# A nanobody interface with a bacterial MoaD family protein

The target was a bacterial MoaD family protein, with the sequence: MPTVRIPTPLRKLTDGQSEVAVEGDDLRTVVGNLDAAHPGLGDRLLDENGQLRRFVNVFVRDEDVRFQDGLDTRVEERDTVSIVPAVAGGA

The starting nanobody, numbered sequentially like the target, was: EVQLVESGGGQVETGGSLRLSCQASGSTSSIYFMAWFRQRPGKEREFVATILGEDDRTTYGSSVKGRFTISRDNAKSTVYLQMNSLKPEDTAVYYCYALGYRGGSWGQGTQVTVSS

Here is the predicted structure of the unmutated complex.
């Protein structure tokens, strides 16, 4: 199963875990299975049209999926999927 | 606002087949992920299969690959799970899951029992 790295702001949804494993052979399936196992993660990653939110960056094999196939990016069993919230506008 | 109703469960002998159905109703246009999960006795809920995208791309859990086939009928908002070559280890409650804009929804589950 691919490993998903959970950023600190989202760890309350994963019982404090910094990494979780879910099945999936593309990013769309990985996100769906993330929410199934950890309710709320889907809303944090996807907008109302089911697309990645503008202020969420996702990396598969250390490359931003926006420079790959987006949600259709293939994910292999040994891959790491990293979720990185972007701060737009700052605090 | 999405309701999921599973059907098609029951008892079958080893080597037999069953076909499960999951019908979605309510705000179904907002659903962007549908899948089957199962919970075997004493085990955590596990992923079984999903069907996604305009080309009906499918993904299966390793324990069911080659034996189960997921399909869908978009006109009826229904997803099917064809289960062939059933084994006692497939005995579980099978759940339909859908993720949409307002979050994920689970059905009530349908029991599948495979006798040896």
């Amino acid at each position: 199963m691919p490993t998903v790295r959970i950023p600190t702001p989202l760890r309350k949804l994963t019982d404090g875990q910094s990494e979780v494993a879910v099945e999936g052979d593309d990013l769309r399936t990985v996100v769906g299975n993330l929410d199934a196992a950890h309710p709320g993660l889907g809303d944090r990653l996807l907008d109302e049209n089911g697309q990645l939110r503008r202020f969420v960056n996702v990396f598969v094999r250390d490359e931003d999926v926006r420079f790959q196939d987006g949600l259709d990016t293939r994910v292999e069993e040994r891959d790491t999927v990293s979720i990185v919230p972007a701060v737009a506008g700052g605090a | 606002e999405v309701q999921l109703v599973e059907s098609g469960g029951g008892q079958v002998e080893t080597g037999g087949s069953l076909r499960l159905s999951c019908q979605a109703s309510g705000s179904t246009s907002s659903i962007y992920f549908m899948a089957w999960f199962r919970q075997r006795p004493g085990k955590e809920r596990e992923f079984v299969a999903t069907i996604l995208g305009e080309d009906d791309r499918t993904t299966y859990g390793s324990s069911v690959k080659g034996r189960f086939t997921i399909s869908r009928d978009n006109a009826k908002s229904t997803v099917y799970l064809q289960m062939n070559s059933l084994k006692p280890e497939d005995t579980a409650v099978y759940y339909c899951y859908a993720l949409g804009y307002r979050g994920g929804s689970w059905g009530q589950g349908t029991q599948v029992t495979v006798s040896s």

All structures here were computed, and every binding outcome was inferred from those models rather than measured.

## The CDR loops against the target's surface

With phenylalanine in place of Tyr32 and alanine in place of Glu54, the binder was predicted to bind better. In CDR1, Tyr32 had rested on target loop residues Leu46 and Gly50, whereas phenylalanine lay against Asn49 and Gly50. Position 54, in CDR2, made no lasting contact in either form. Losing a hydroxyl may have suited the loop, and losing a negative charge may have suited this acidic surface, but neither effect was isolated. This mutant became the incumbent, the design on which further changes were made.

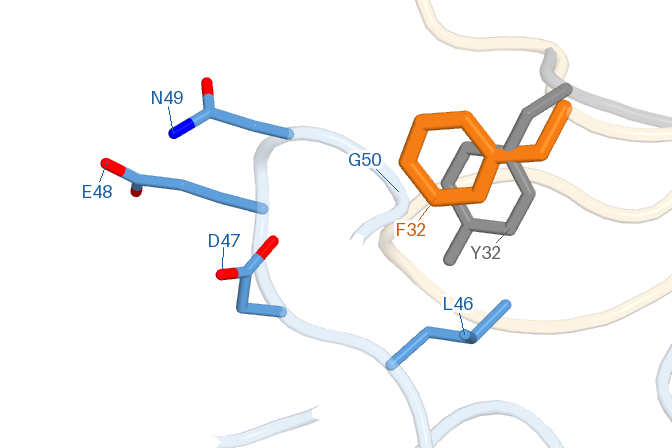
Phenylalanine (orange) in place of binder Tyr32 (gray), beside target residues Leu46 to Gly50 (blue). Here and below, any dashes link polar atoms that lie close in one sampled model; some don't hold up in repeat predictions, and the text doesn't count them.

The next mutant carried tyrosine in place of Leu52, proline in place of Leu99 and histidine in place of Tyr101, and its computed effect was strongly unfavorable. The original residues had packed against target Arg28, Asp35 and the Asp47–Glu48 pair, respectively. The mutant could not be placed reliably on the target, so the cause remained open, although proline may have constrained the CDR3 backbone.

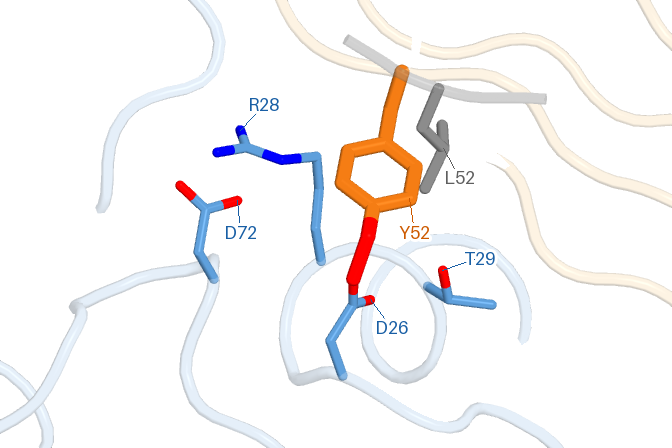
Tyrosine in place of binder Leu52, with target Asp26, Arg28, Thr29 and Asp72.

Relative to the incumbent, leucine in place of Phe33, isoleucine in place of Tyr97 and histidine in place of Gly103 made a far poorer predicted binder. Phe33 had covered Thr29 and Gly32 on a target helix, Tyr97 had hydrogen-bonded to target Asp35 and the backbone of Ala36, and Gly103 had only grazed Asp35. No dependable complex emerged, plausibly because both aromatic rings had been taken from that helix.

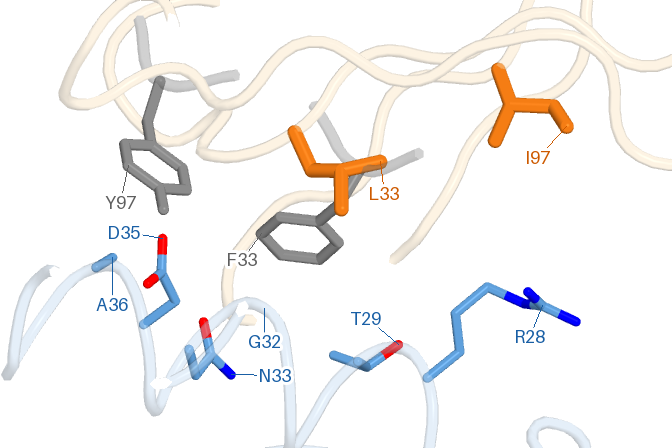
Leucine in place of binder Phe33 and isoleucine in place of Tyr97, with target Thr29, Gly32, Asp35 and Ala36.

A mutant with valine in place of Phe32, isoleucine in place of Thr50 and glutamine in place of Tyr101 was expected to bind much less tightly. Phe32 and Tyr101 had lain along the target loop from Asp47 to Gly50, while Thr50 had brushed target Thr29. Smaller side chains may have left the loop uncovered, but the binding mode was too uncertain to tell.

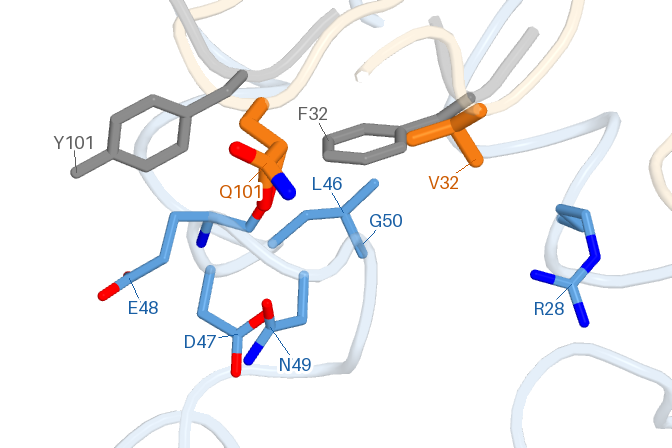
Valine in place of binder Phe32 and glutamine in place of Tyr101, with target Leu46 to Gly50.

## CDR2 and the target helix

Applied to the incumbent, alanine in place of Leu52 was predicted to be roughly neutral. Leucine had packed against target Arg28, which alanine scarcely reached, suggesting that this packing contributed little. The incumbent kept its leucine.

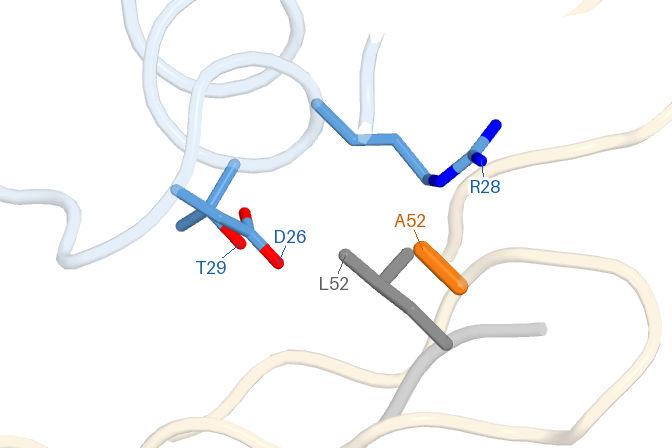
Alanine in place of binder Leu52, with target Asp26, Arg28 and Thr29.

Against the incumbent, leucine in place of Phe33 lost heavily on predicted binding. Leucine still met target Gly32 but no longer Thr29, and binder Tyr97 lost its hydrogen bond to the backbone of target Ala36. New contacts, from binder Phe37 to target Asn33 and from the backbone of binder Gly104 to target Asp35, did not compensate. Glycine leaves a flat patch on a helix, which a ring probably covered better than a branched chain.

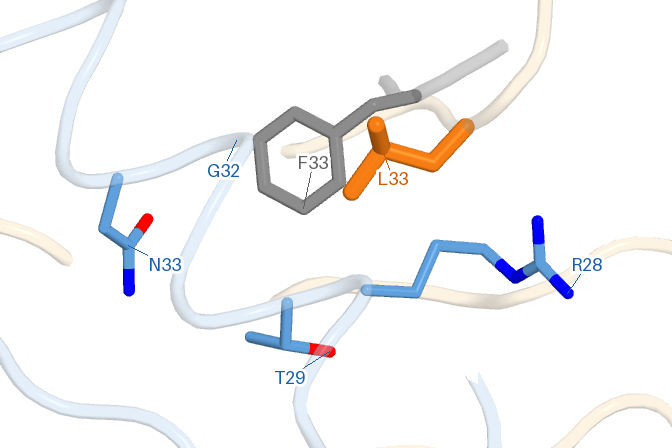
Leucine in place of binder Phe33, with target Arg28, Thr29, Gly32 and Asn33.

With leucine in place of Thr50, lysine in place of Arg57 and leucine in place of Tyr97, the binder was predicted to bind far worse. Thr50 had been marginal at target Thr29, but Arg57 had formed salt bridges with target Asp26 and Asp72. Lysine kept that charge, whereas leucine could not reproduce the hydrogen bonds of Tyr97. With no credible pose, the contributions could not be separated.

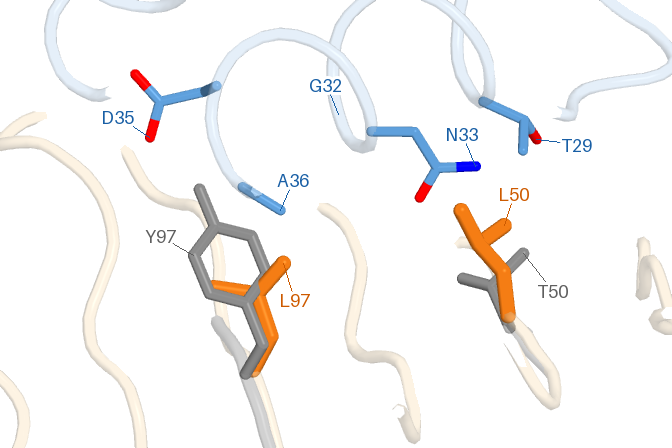
Leucine in place of both binder Tyr97 and Thr50, laid onto the earlier pose beside target Thr29, Asp35 and Ala36.

For asparagine in place of Tyr97, the computed effect was strongly unfavorable. The hydrogen bonds to target Asp35 and Ala36 disappeared, leaving only a glancing contact with Ala36, although binder Phe47 gained packing on target Thr29. Asparagine can donate hydrogen bonds, but it apparently lacked the reach and ring surface of tyrosine.

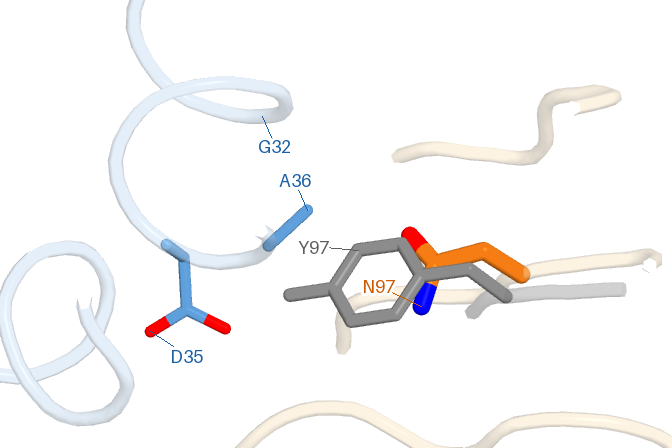
Asparagine in place of binder Tyr97, with target Gly32, Asp35 and Ala36.

Relative to the incumbent, aspartate in place of Arg57 gave a much poorer predicted binder. The salt bridges to target Asp26 and Asp72 were replaced by a close approach of negative charges. The loss probably reflected both the missing attraction and the new repulsion.

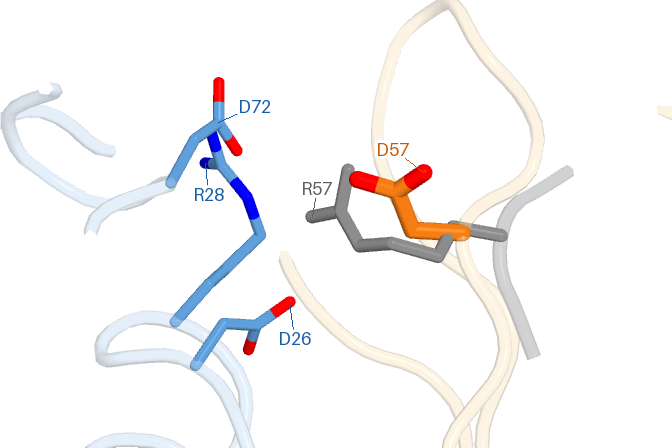
Aspartate in place of binder Arg57, with target Asp26, Arg28 and Asp72.

The mutant with arginine in place of Tyr97 was expected to bind far less tightly. Arginine might in principle have paired with target Asp35, yet the model found no reliable placement for the binder. A flexible, charged chain seemed no substitute for a ring that both lay on target Ala36 and presented a hydroxyl to Asp35.

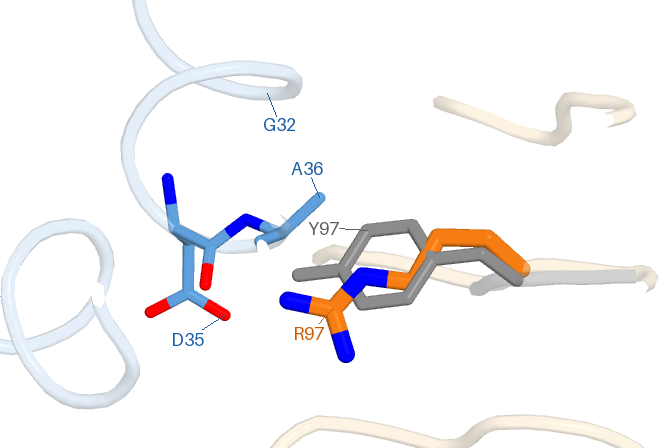
Arginine in place of binder Tyr97, laid onto the earlier pose beside target Gly32, Asp35 and Ala36.

Applied to the incumbent, tyrosine in place of Phe33 was predicted to be beneficial. The ring stayed on target Thr29 and Gly32, and the residue now also hydrogen-bonded to target Asn33. Binder Arg57 gained a salt bridge with target Asp25 and packing against Asp26. The added hydroxyl presumably supplied a polar partner for the helix without sacrificing the flat contact. This mutant became the incumbent.

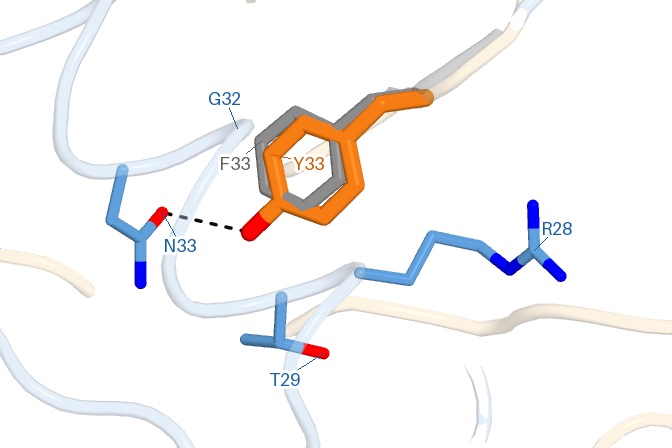
Tyrosine in place of binder Phe33, with target Arg28, Thr29, Gly32 and Asn33.

## The loops flanking the helix

Against this incumbent, tyrosine in place of Leu52, serine in place of Gly100 and lysine in place of Tyr101 together won on predicted binding. Leu52 had packed on target Arg28 and Thr29, whereas Tyr52 formed a backbone hydrogen bond with Arg28. Position 100 remained without a stable contact. Lys101 kept the packing on target Glu48 but not Asp47, and its charge may have suited that acidic loop, although no salt bridge was seen.

Elsewhere, binder Thr50, Ala54 and Arg57 settled against target Thr29, Asp72 and Arg74, respectively. No single change could be credited, and all three passed into the new incumbent. Tyrosine at 52 was evidently tolerated here, which cast suspicion on its companions in the second mutant.

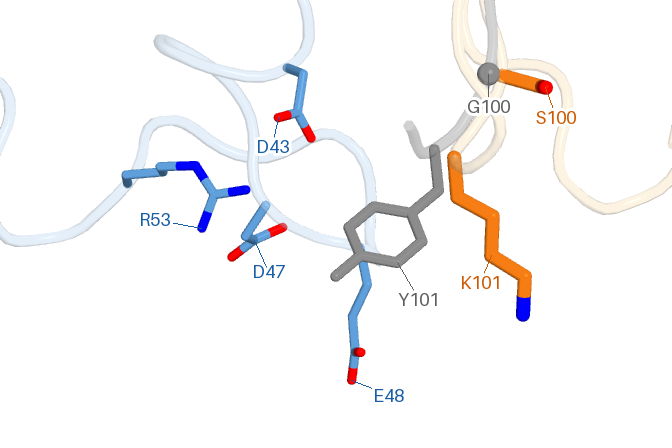
Lysine in place of binder Tyr101 and serine in place of Gly100, with target Asp43, Asp47, Glu48 and Arg53.

With asparagine in place of Gly53, the binder was predicted to bind worse. Glycine had just reached target Asp26, while asparagine had no persistent partner. Binder Tyr52 gained packing and a hydrogen bond with target Arg28, but Ala54 and Arg57 lost their packing on target Asp72 and Arg74, and Arg57 came close to the similarly charged Arg28. Glycine may have allowed a CDR2 conformation that a side chain disturbed.

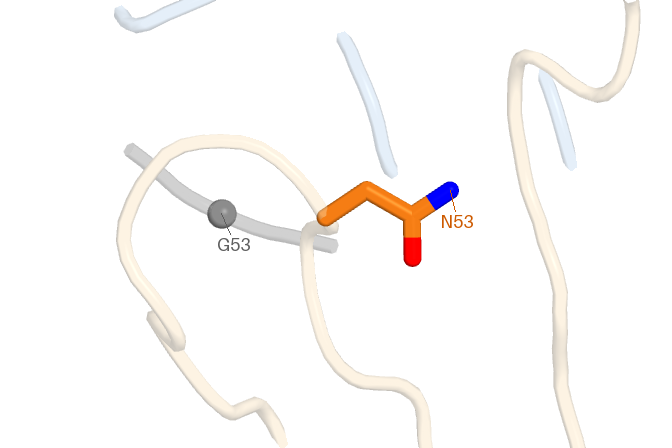
Asparagine in place of binder Gly53, with the earlier binder laid onto the new pose and no target residue near enough to draw.

For tyrosine in place of Phe32, glutamate in place of Gly53 and phenylalanine in place of Tyr97, the computed effect was strongly unfavorable. Phe32 had lain along target Glu48 to Gly50. The glutamate introduced a negative charge near target Asp26, and phenylalanine at 97 lacked the hydroxyl that had engaged target Asp35. Either could have mattered, but the mutant gave no trustworthy pose in which to check.

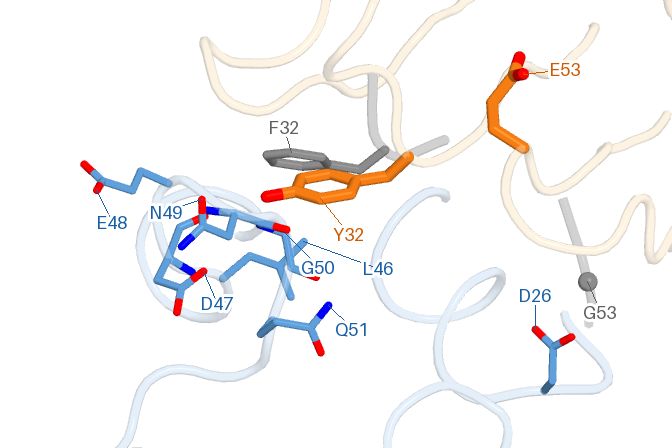
Tyrosine in place of binder Phe32 and glutamate in place of Gly53, laid onto the earlier pose beside target Asp26 and Leu46 to Gln51.

## The helical face and its margins

Relative to the incumbent, methionine in place of Tyr33 made a far poorer predicted binder, with no well-defined position on the target. Methionine had neither a ring to cover target Thr29 and Gly32 nor a hydroxyl for Asn33. Taken with the leucine result, this suggested that hydrophobicity alone was insufficient here.

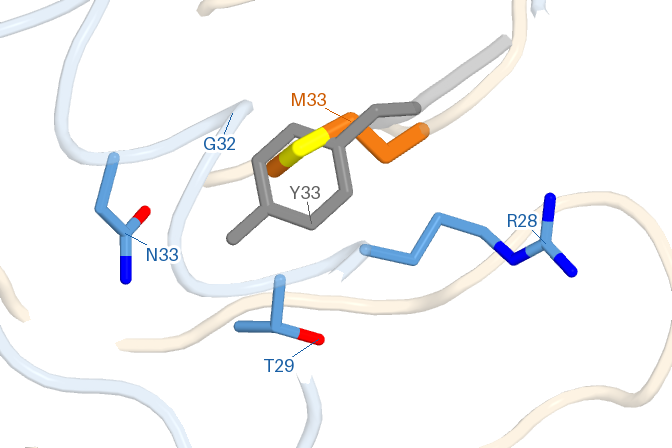
Methionine in place of binder Tyr33, with target Arg28, Thr29, Gly32 and Asn33.

The mutant with phenylalanine in place of Tyr33, asparagine in place of Gly53 and methionine in place of Ala54 was expected to bind much less tightly. It gave up the hydroxyl facing target Asn33, repeated a change already disfavored near Asp26, and put a longer side chain where alanine had met target Asp72. These costs may have accumulated, though the complex was too uncertain to show how.

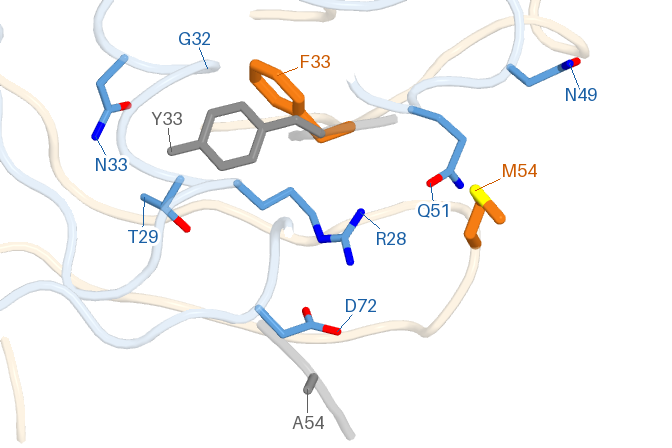
Phenylalanine in place of binder Tyr33 and methionine in place of Ala54, with target Thr29, Gly32, Asn33 and Asp72.

Applied together, arginine in place of Tyr33, proline in place of Arg57 and glutamate in place of Lys101 were predicted to be highly detrimental. The changes removed the ring from the target helix, eliminated the side chain paired with target Asp26, and placed an acid where lysine had met target Glu48. Each was a plausible liability, and no convincing pose remained.

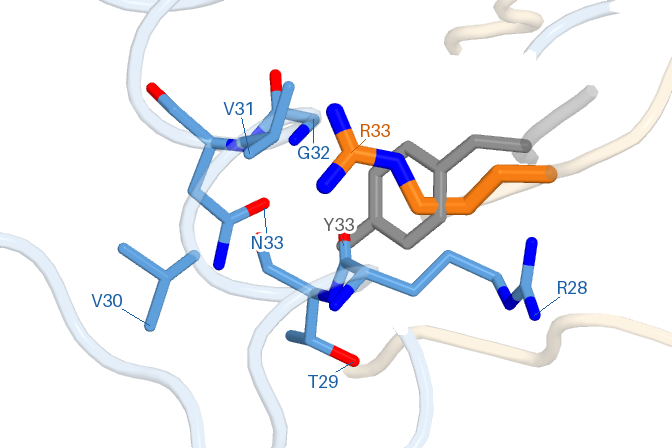
Arginine in place of binder Tyr33, laid onto the earlier pose beside target Arg28 to Asn33.

Against the incumbent, glycine in place of Arg57, aspartate in place of Tyr97 and proline in place of Leu99 lost by a wide margin on predicted binding. Glycine could not bridge to target Asp26, and both CDR3 residues that had packed on target Asp35 were replaced, one by a like charge. The binder could not be positioned with confidence, leaving each change's share unknown.

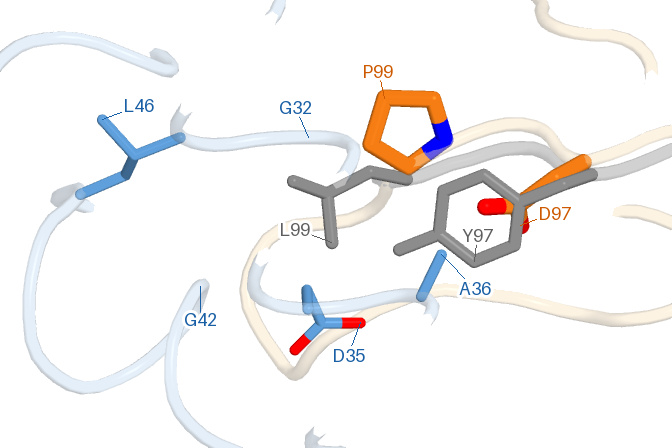
Proline in place of binder Leu99 and aspartate in place of Tyr97, laid onto the earlier pose beside target Gly32, Asp35 and Ala36.

With valine in place of Tyr52, glycine in place of Leu99 and isoleucine in place of Gly104, the binder was predicted to bind far worse. Tyr52 had made a backbone hydrogen bond with target Arg28, Leu99 had packed on target Asp35, and Gly104 had skimmed it. The binder shifted, none of the replacements held a contact, and Ala54 left target Asp72. Since alanine had been tolerated at 52 in an earlier design, the CDR3 changes were the likelier cause, though this was not isolated.

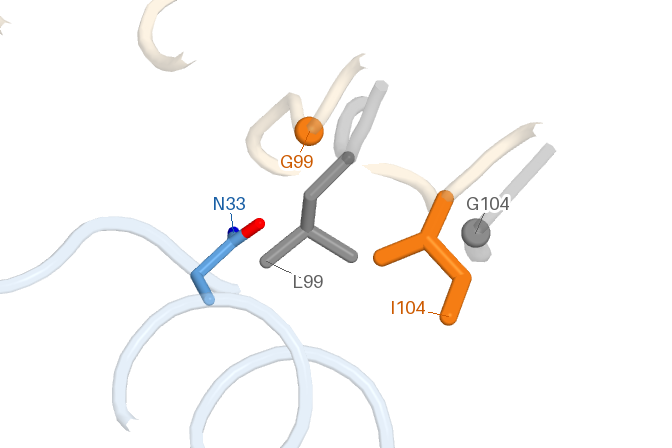
Glycine in place of binder Leu99 and isoleucine in place of Gly104, with the earlier binder laid onto the new pose beside target Asn33.

## The interface as a whole

The best design was the twelfth mutant, which differed from the start in carrying Phe32, Tyr33, Tyr52, Ala54, Ser100 and Lys101. Its interface was modelled with confidence, and it was predicted to bind far better than the starting nanobody.

Its sequence was: EVQLVESGGGQVETGGSLRLSCQASGSTSSIFYMAWFRQRPGKEREFVATIYGADDRTTYGSSVKGRFTISRDNAKSTVYLQMNSLKPEDTAVYYCYALSKRGGSWGQGTQVTVSS

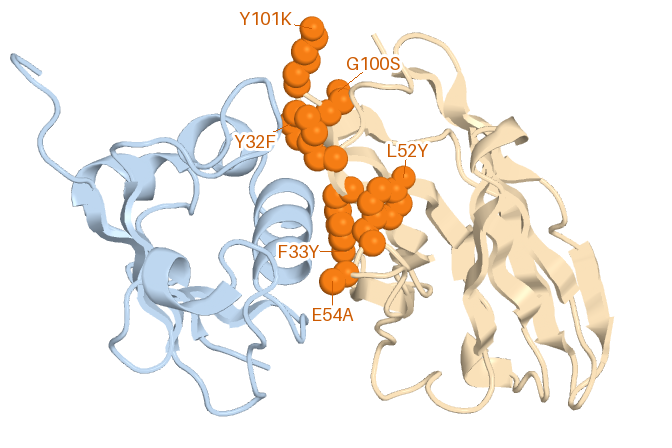
The final complex, with the target pale blue, the binder pale orange and side chains that differ from the start as orange spheres.

The predictions favored tyrosines at binder positions 33 and 97, each laying a ring on the target helix and offering a hydrogen bond. Tyr33 covered target Thr29 and Gly32 and engaged Asn33, while Tyr97 lay on Ala36 and engaged Asp35. They also favored arginine at 57, facing target Asp26, and a glycine at 53 in the same loop. Binder Phe37, Phe47, Thr59 and Trp106 contributed contacts but were never varied.

At the margins, the predictions supported phenylalanine at 32, leucine at 99 and lysine at 101, although only through combined changes, while position 52 accepted varied side chains. They argued against non-aromatic residues at 33 or 97, an acid at 57 and, less conclusively, proline or glycine at 99. Overall, the models favored flat rings with polar tips on this target's helix and positive charge toward its acidic loops.